Nanobody substitutions against a Methanosphaera DUF4268 protein

The target was the DUF4268 domain-containing protein from Methanosphaera, possibly a single domain of it.

Target sequence: MKLSNVKKSLAHLSLKINTQKKHILTQIWIKNNNELFEYLFTNKETIEEELGFELFWRNKENNKSSTIGIRRNIDSIKKDNWDEYIKWHIDMGEKFNKVFTPIIKEFENEHC

Starting nanobody, numbered sequentially along the chain: QVQLQESGGGLVQAGGSLRLSCAASAAISRFQSVGWYRQAPGKERAAAAAADAGGATRAADSVKGRFTISRDNAKNTVYLQMNSLKPEDTAVYYCAAESYATGEFSYWGQGTQVTVSS

Co-folded model of the target and the binder:
Amino acid sequence: MKLSNVKKSLAHLSLKINTQKKHILTQIWIKNNNELFEYLFTNKETIEEELGFELFWRNKENNKSSTIGIRRNIDSIKKDNWDEYIKWHIDMGEKFNKVFTPIIKEFENEHC
Amino acid sequence: QVQLQESGGGLVQAGGSLRLSCAASAAISRFQSVGWYRQAPGKERAAAAAADAGGATRAADSVKGRFTISRDNAKNTVYLQMNSLKPEDTAVYYCAAESYATGEFSYWGQGTQVTVSS
């Protein structure tokens, strides 16, 4: 899923389901761009305040990709929760797009 | 760091009621869920009831219909109303909050003792 008006090669909004680890994710995925990750990290407090919650911040230097996001555990017993998970992805995806897109565009204007 | 502080525990006769409170040092809207766990002597800590940020609640089968969780975002406080108490409800009750970052209950209070006598 692409962020509004952001170059697809910099970052994208990733909505994932991991059935093996039994969680769902909403995250910004950054391929091979440590400068963008560090730019976003310097805005960590502002980003988290605007979202209203804390995020994970994972910089994977060896794999050259980074992720910033949130998790929600899947209840393995309640197999009919998929509508709730879809709603969660939509709601959180909209929040992430609203908060992250302007900051990533600032980076683009300064570095690209 | 988020701190959670429970209050309202004590001694009560079977059939009685208690209301537990959990005051948070940060806005409770920042958590994916807030809830109550309990640990009876010699047993593992188990979930009793929880409320998510959207207001949906869930409760363990052993307490359904007897325990009601509610939240007051203005006071950063979560409540557990415990009715029709039984001796098997005797436990230390812990307030806990689920982090968006981990997807797990990562913040815990020190606990408050509830003792139900027959």

All structures and outcomes here come from computed predictions, not from measurements of binding.

1. The mutant A53S/S106D ranked far lower than the starting nanobody, which served as the baseline. Neither binder A53 in CDR2 nor S106 in CDR3 had made steady contact with the target, yet the mutant could not be placed with confidence. The contacts did not explain the loss.

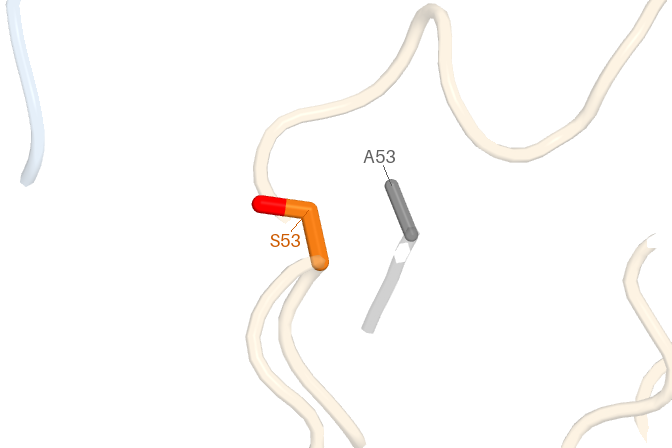
A53S, with no target residue near enough to draw; close-ups show old side chains in gray, new ones in orange and target residues in blue. Dashes in these pictures mark polar contacts in a single prediction; only those that persist from model to model count as bonds in the text.

2. With S33A/A53S, predicted binding was greatly reduced. Binder S33 in CDR1, like A53, had no lasting target contact. Removing one hydroxyl and adding another left no reliable pose, for reasons the contacts did not reveal.

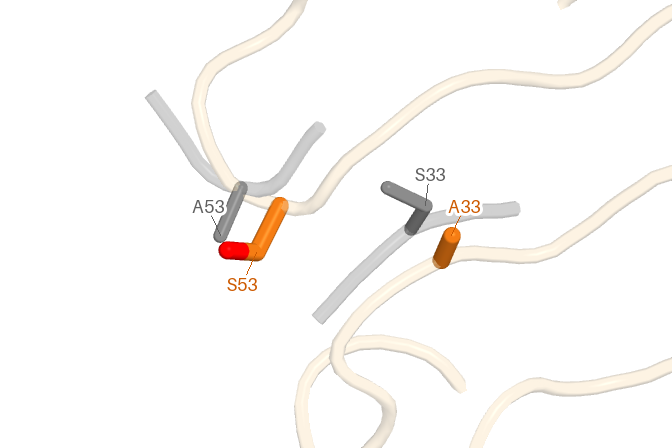
S33A/A53S, with no target residue within drawing distance.

3. R30K/Y100E was predicted to be very harmful. Binder R30 in CDR1 had only grazed the target, but Y100 in CDR3 had packed against target F53 and I70 and formed a backbone-to-backbone hydrogen bond with R71. The mutant had no dependable pose. Lysine kept the charge at position 30, so a carboxylate facing hydrophobic residues seemed the likelier problem.

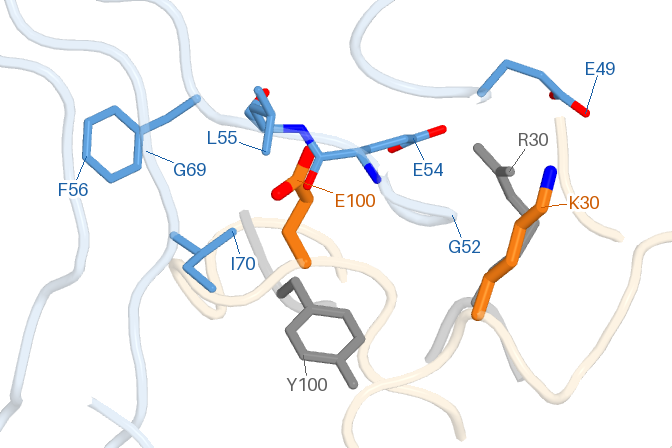
R30K/Y100E on the baseline pose, near target E49, E54, L55 and I70.

4. The modelled interaction became much weaker with A101D/T102D. In CDR3, binder A101 had rested against target L55 and hydrogen-bonded through its backbone to R71, which binder T102 just brushed. No convincing complex emerged. Aspartate may have suited the leucine surface poorly, since burying a charge costs hydration, though the substitutions were not separated.

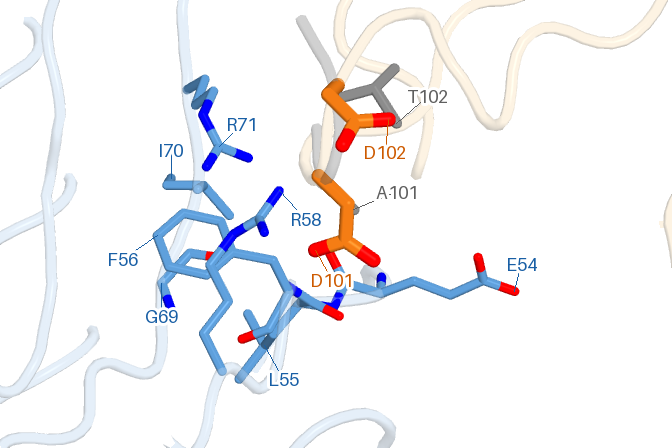
A101D/T102D on the baseline pose, near target E54, L55, R58 and R71.

5. Y100N/Y107F was predicted to impair binding severely, and its pose was uncertain. Asparagine at binder position 100 was neutral but lacked the broad ring that had covered target F53 and I70. Phenylalanine also removed the hydroxyl of binder Y107, a CDR3 residue in slight contact with target E54. Either loss could have mattered.

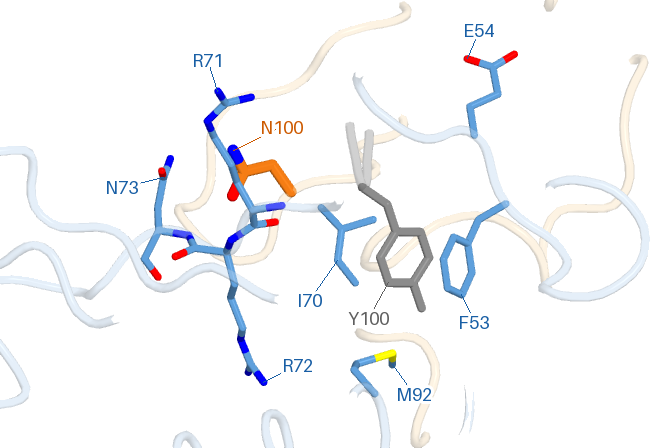
Y100N on the baseline pose, near target F53, I70, R71 and M92.

6. Q32A/A53S improved predicted binding and became the baseline. Binder Q32 in CDR1 had packed against target R72 and hydrogen-bonded to W88 and the R71 backbone. Alanine kept only the packing, while binder S53 lightly touched target R72 and W88. Elsewhere, binder D52 gained a salt bridge with target R72, and binder E98 packed against target N73 and hydrogen-bonded to its backbone, although binder A101 lost its backbone bond to target R71. Because A53S had appeared in two much weaker mutants, the smaller residue at 32 plausibly allowed this closer fit, but it was not tested alone.

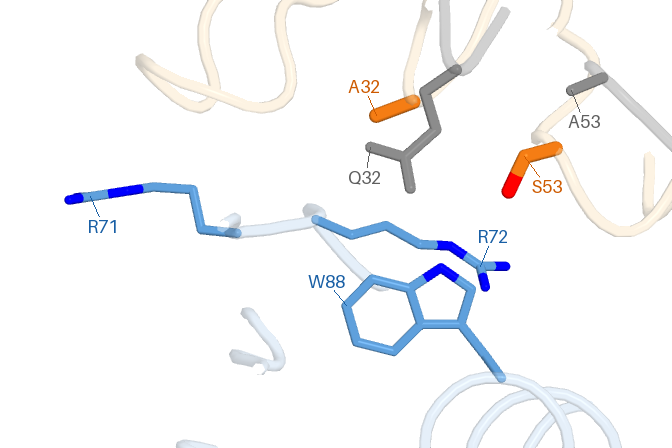
Q32A/A53S beside target R71, R72 and W88.

7. F105Y/S106D ranked far below the new baseline and gave no trustworthy pose. Neither CDR3 position had been in steady contact with the target. S106D had now appeared in two much weaker mutants, which cast suspicion on the aspartate without suggesting a mechanism.

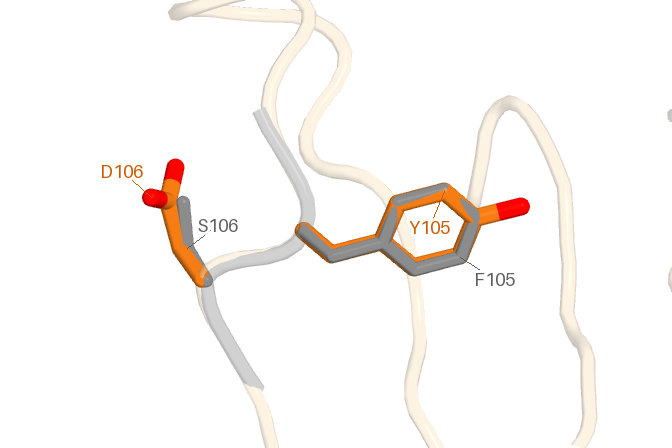
F105Y/S106D on the baseline pose, with no target residue close enough to show.

8. Predicted binding was reduced by R30L/S53R, and the nanobody adopted a different pose. Binder R30 had packed against target F53, whereas L30 lay against target N43, T46, I47 and I103. Binder R53 left the neighborhood of target R72 and W88 to pack on P102 and hydrogen-bond to the K98 backbone. A long, positive side chain may have fitted poorly beside target R72, and the new contacts evidently did not compensate.

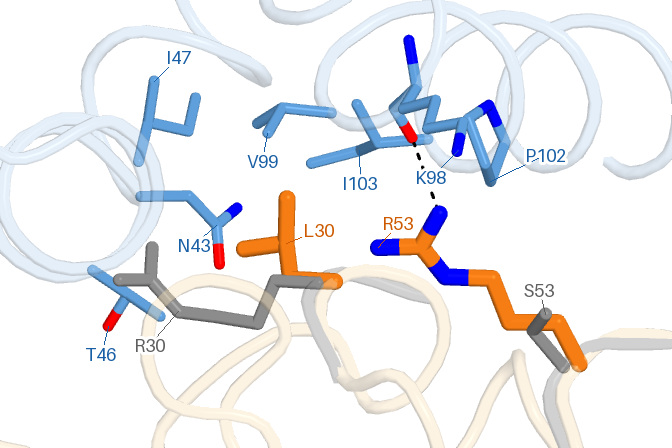
R30L/S53R, with the earlier binder overlaid on the mutant's pose, near target N43, T46, I47, K98, P102 and I103.

9. For S53E/Y100F, the modelled interaction was far weaker, with no settled pose. In the baseline, binder Y100 packed against target W88 as well as F53 and I70. Phenylalanine kept the ring, so aromatic character was not enough in this pairing. The missing hydroxyl could have been responsible, as could a larger, acidic residue next to binder D52.

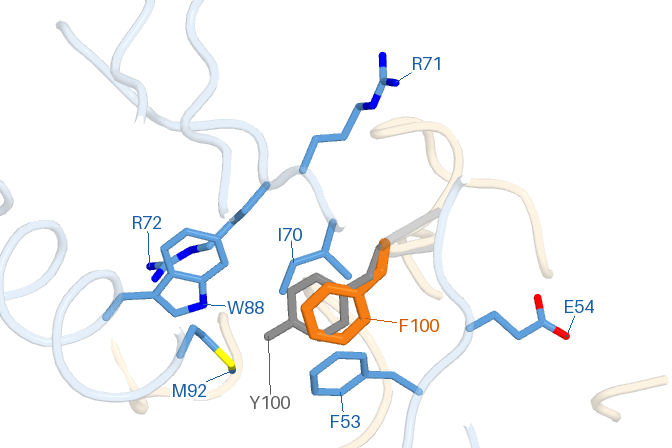
Y100F on the baseline pose, near target F53, I70, W88 and M92.

10. S33A/F105Y was predicted to be helpful and was carried forward as the baseline. Neither binder position contacted the target steadily before or after, so any benefit was presumably indirect, perhaps through the shape of CDR1 and CDR3. Each substitution had earlier appeared in a much weaker mutant, showing that a pair's result need not apply to its members.

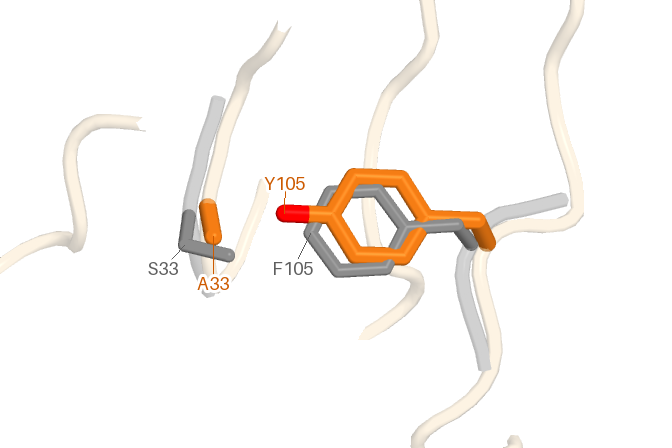
S33A/F105Y, with no target residue in range.

11. A101Y/T102E ranked much lower. Binder A101 had packed against target E54 and L55, with binder T102 at the fringe of target R71. The mutant could not be positioned reliably. Tyrosine may have been too bulky for a site filled by a methyl group, and a glutamate near target R71 did not rescue the pair.

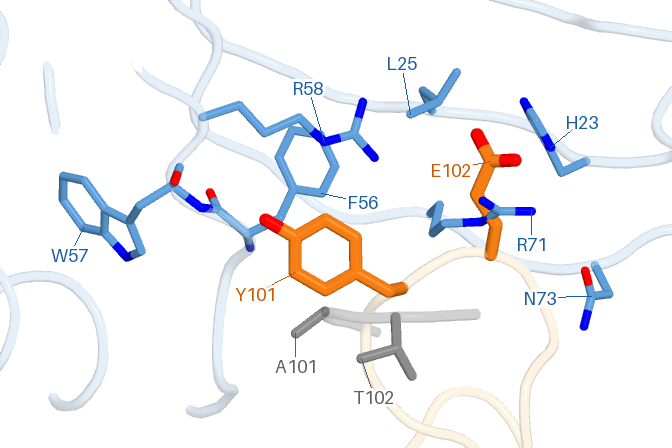
A101Y/T102E on the baseline pose, near target H23, F56, R58 and R71.

12. R30Y/Y100V sharply reduced predicted binding and left the pose in doubt. Binder R30 had merely skimmed target G52, F53 and E54. Valine at binder position 100 was hydrophobic but short and branched, and probably could not span target F53, I70 and W88 as tyrosine had.

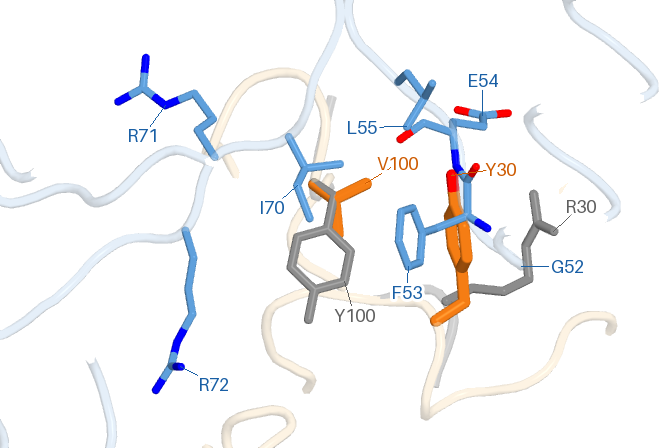
R30Y/Y100V on the baseline pose, near target G52, F53, E54 and I70.

13. The mutant V34I/T102S was predicted to impair binding greatly. Binder V34 in CDR1 had no steady target contact, and T102 barely reached target R71. One substitution added a carbon and the other removed one, yet no credible pose remained. The contacts offered no explanation.

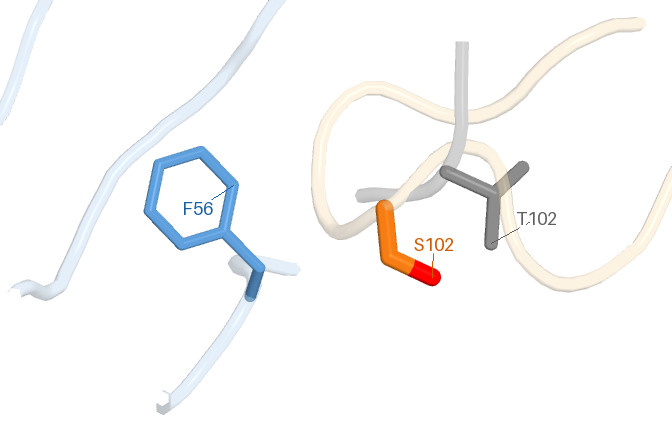
T102S on the baseline pose, near target F56.

14. With A101T/T102R, the modelled interaction weakened greatly and the placement became unreliable. Threonine added a branched, polar group where binder A101 had met target E54 and L55, and arginine brought positive charge toward target R71. Binder position 102 had now been acidic, small or basic in much weaker mutants, so charge alone seemed an inadequate explanation.

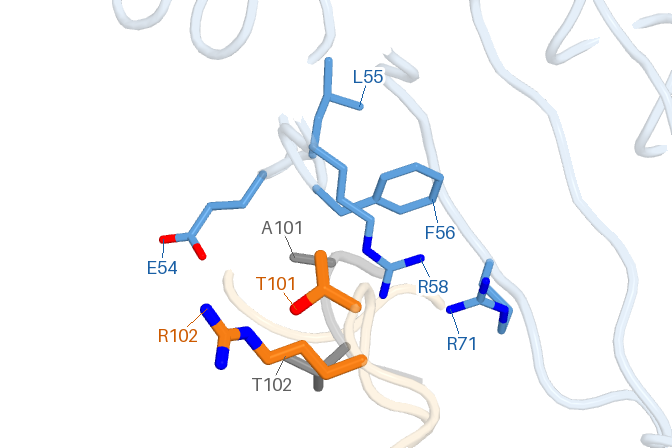
A101T/T102R near target E54, L55, R58 and R71.

15. I28L/A32Q ranked far lower, without a well-defined pose. Binder I28 in CDR1 had made no steady contact, while A32 had packed against target R72. Restoring glutamine fitted the idea that a small residue was preferable there, but the starting nanobody had accommodated Q32, so I28L or the intervening substitutions may have contributed.

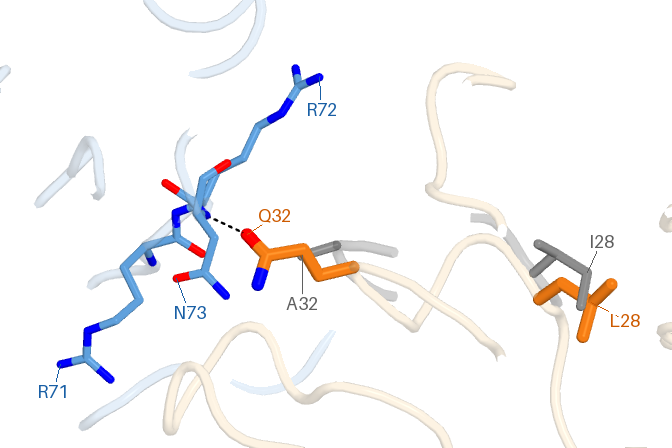
I28L/A32Q near target R71, R72 and N73.

16. Predicted binding fell steeply with S29A/G103E. Binder S29 in CDR1 had grazed target F53, and G103 in CDR3 had hydrogen-bonded through its backbone to target N73. The mutant had no secure pose. Glycine permits backbone angles and close approaches that other residues disfavor, and that bond may have depended on them.

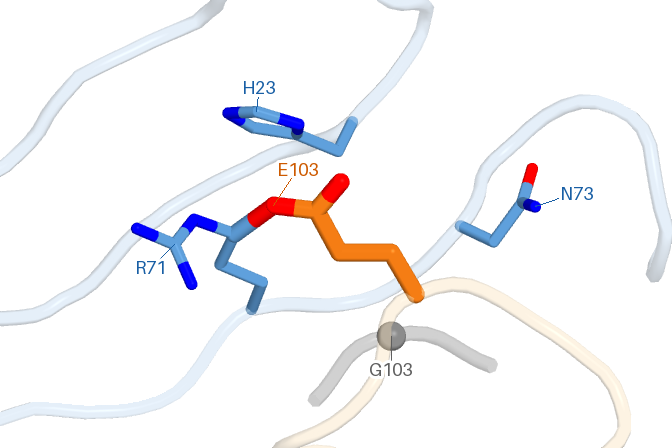
G103E near target H23, R71 and N73.

17. D52Y/G103S was predicted to be strongly harmful, and no clear pose was found. Tyrosine removed the negative charge of binder D52 in CDR2. That would have relieved repulsion from target E84 but sacrificed the salt bridge with target R72. Even the small serine might also have disturbed the bond between binder position 103 and target N73.

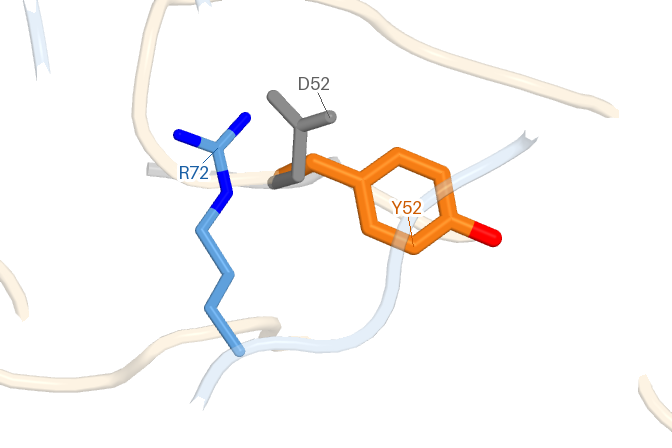
D52Y on the baseline pose, beside target R72.

18. G54D/S99D made the modelled interaction much weaker. Binder G54 in CDR2 had lightly touched target R72 and E84, and binder S99 in CDR3 had brushed target R71. Despite the nearby arginines, the aspartates gave no convincing complex. Binder D54 may have crowded more negative charge near binder D52 and target E84, or restricted a loop that needed glycine.

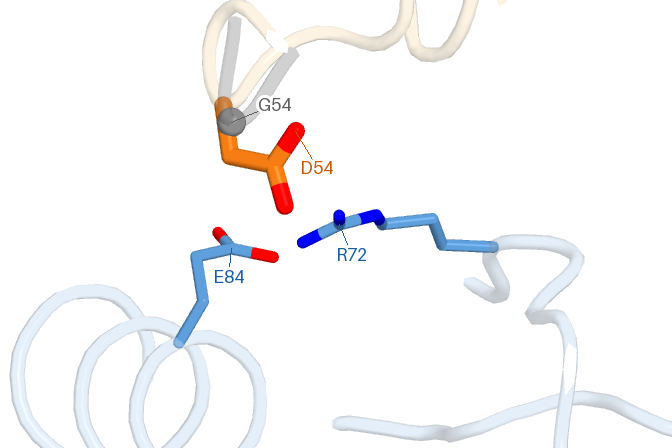
G54D on the baseline pose, near target R72 and E84.

19. E98L/Y100H ranked far below the baseline and could not be placed dependably. Binder E98 in CDR3 had packed against target N73 and hydrogen-bonded to both its backbone and side chain, bonds that leucine's side chain could not form. Histidine offered a smaller, more polar ring to target F53, I70 and W88. Both changes plausibly contributed.

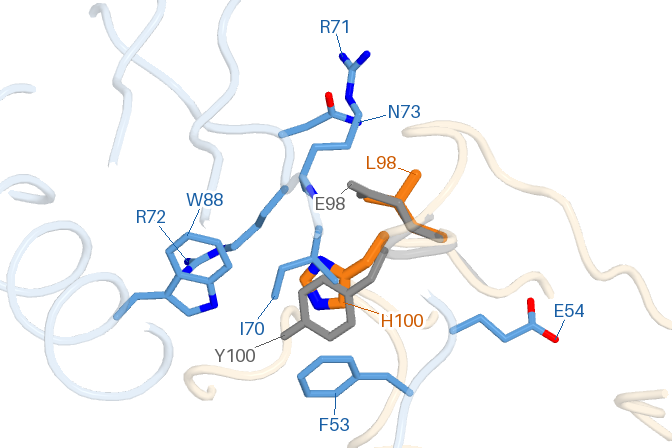
E98L/Y100H on the baseline pose, near target F53, I70, N73 and W88.

The best design came from mutant 10 and carried Q32A/S33A/A53S/F105Y. It ranked far higher than the starting nanobody, although its predicted interface was only moderately confident.

Final sequence: QVQLQESGGGLVQAGGSLRLSCAASAAISRFAAVGWYRQAPGKERAAAAAADSGGATRAADSVKGRFTISRDNAKNTVYLQMNSLKPEDTAVYYCAAESYATGEYSYWGQGTQVTVSS

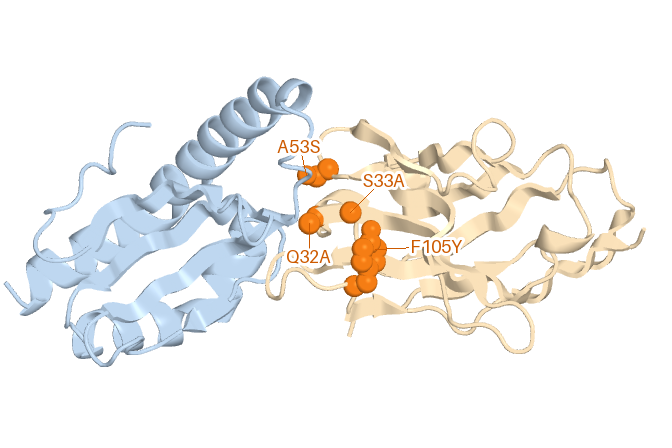
The final complex, with the target in pale blue, the binder in pale orange and the substituted side chains as orange spheres.

Against this target, the predictions favored a CDR3 lying along the target's I70–N73 strand and F53–L55 loop. Binder Y100 covered target F53, I70 and W88 and paired its backbone with R71. Beside it, a small binder A101 fitted against target E54 and L55, and binder Y107 hydrogen-bonded to target E54. Target N73 was held by the hydrogen-bonding side chain of binder E98 and the backbone of binder G103. Around target R72, the favored binder residues were a small A32 for packing and an acidic D52 for a salt bridge.

The predictions disfavored every mutant that replaced binder Y100, enlarged A101, altered T102 or gave G103 a side chain, as well as those adding bulky or charged residues at 53 and 54. Because all substitutions came in pairs, these preferences remained inferences about individual positions.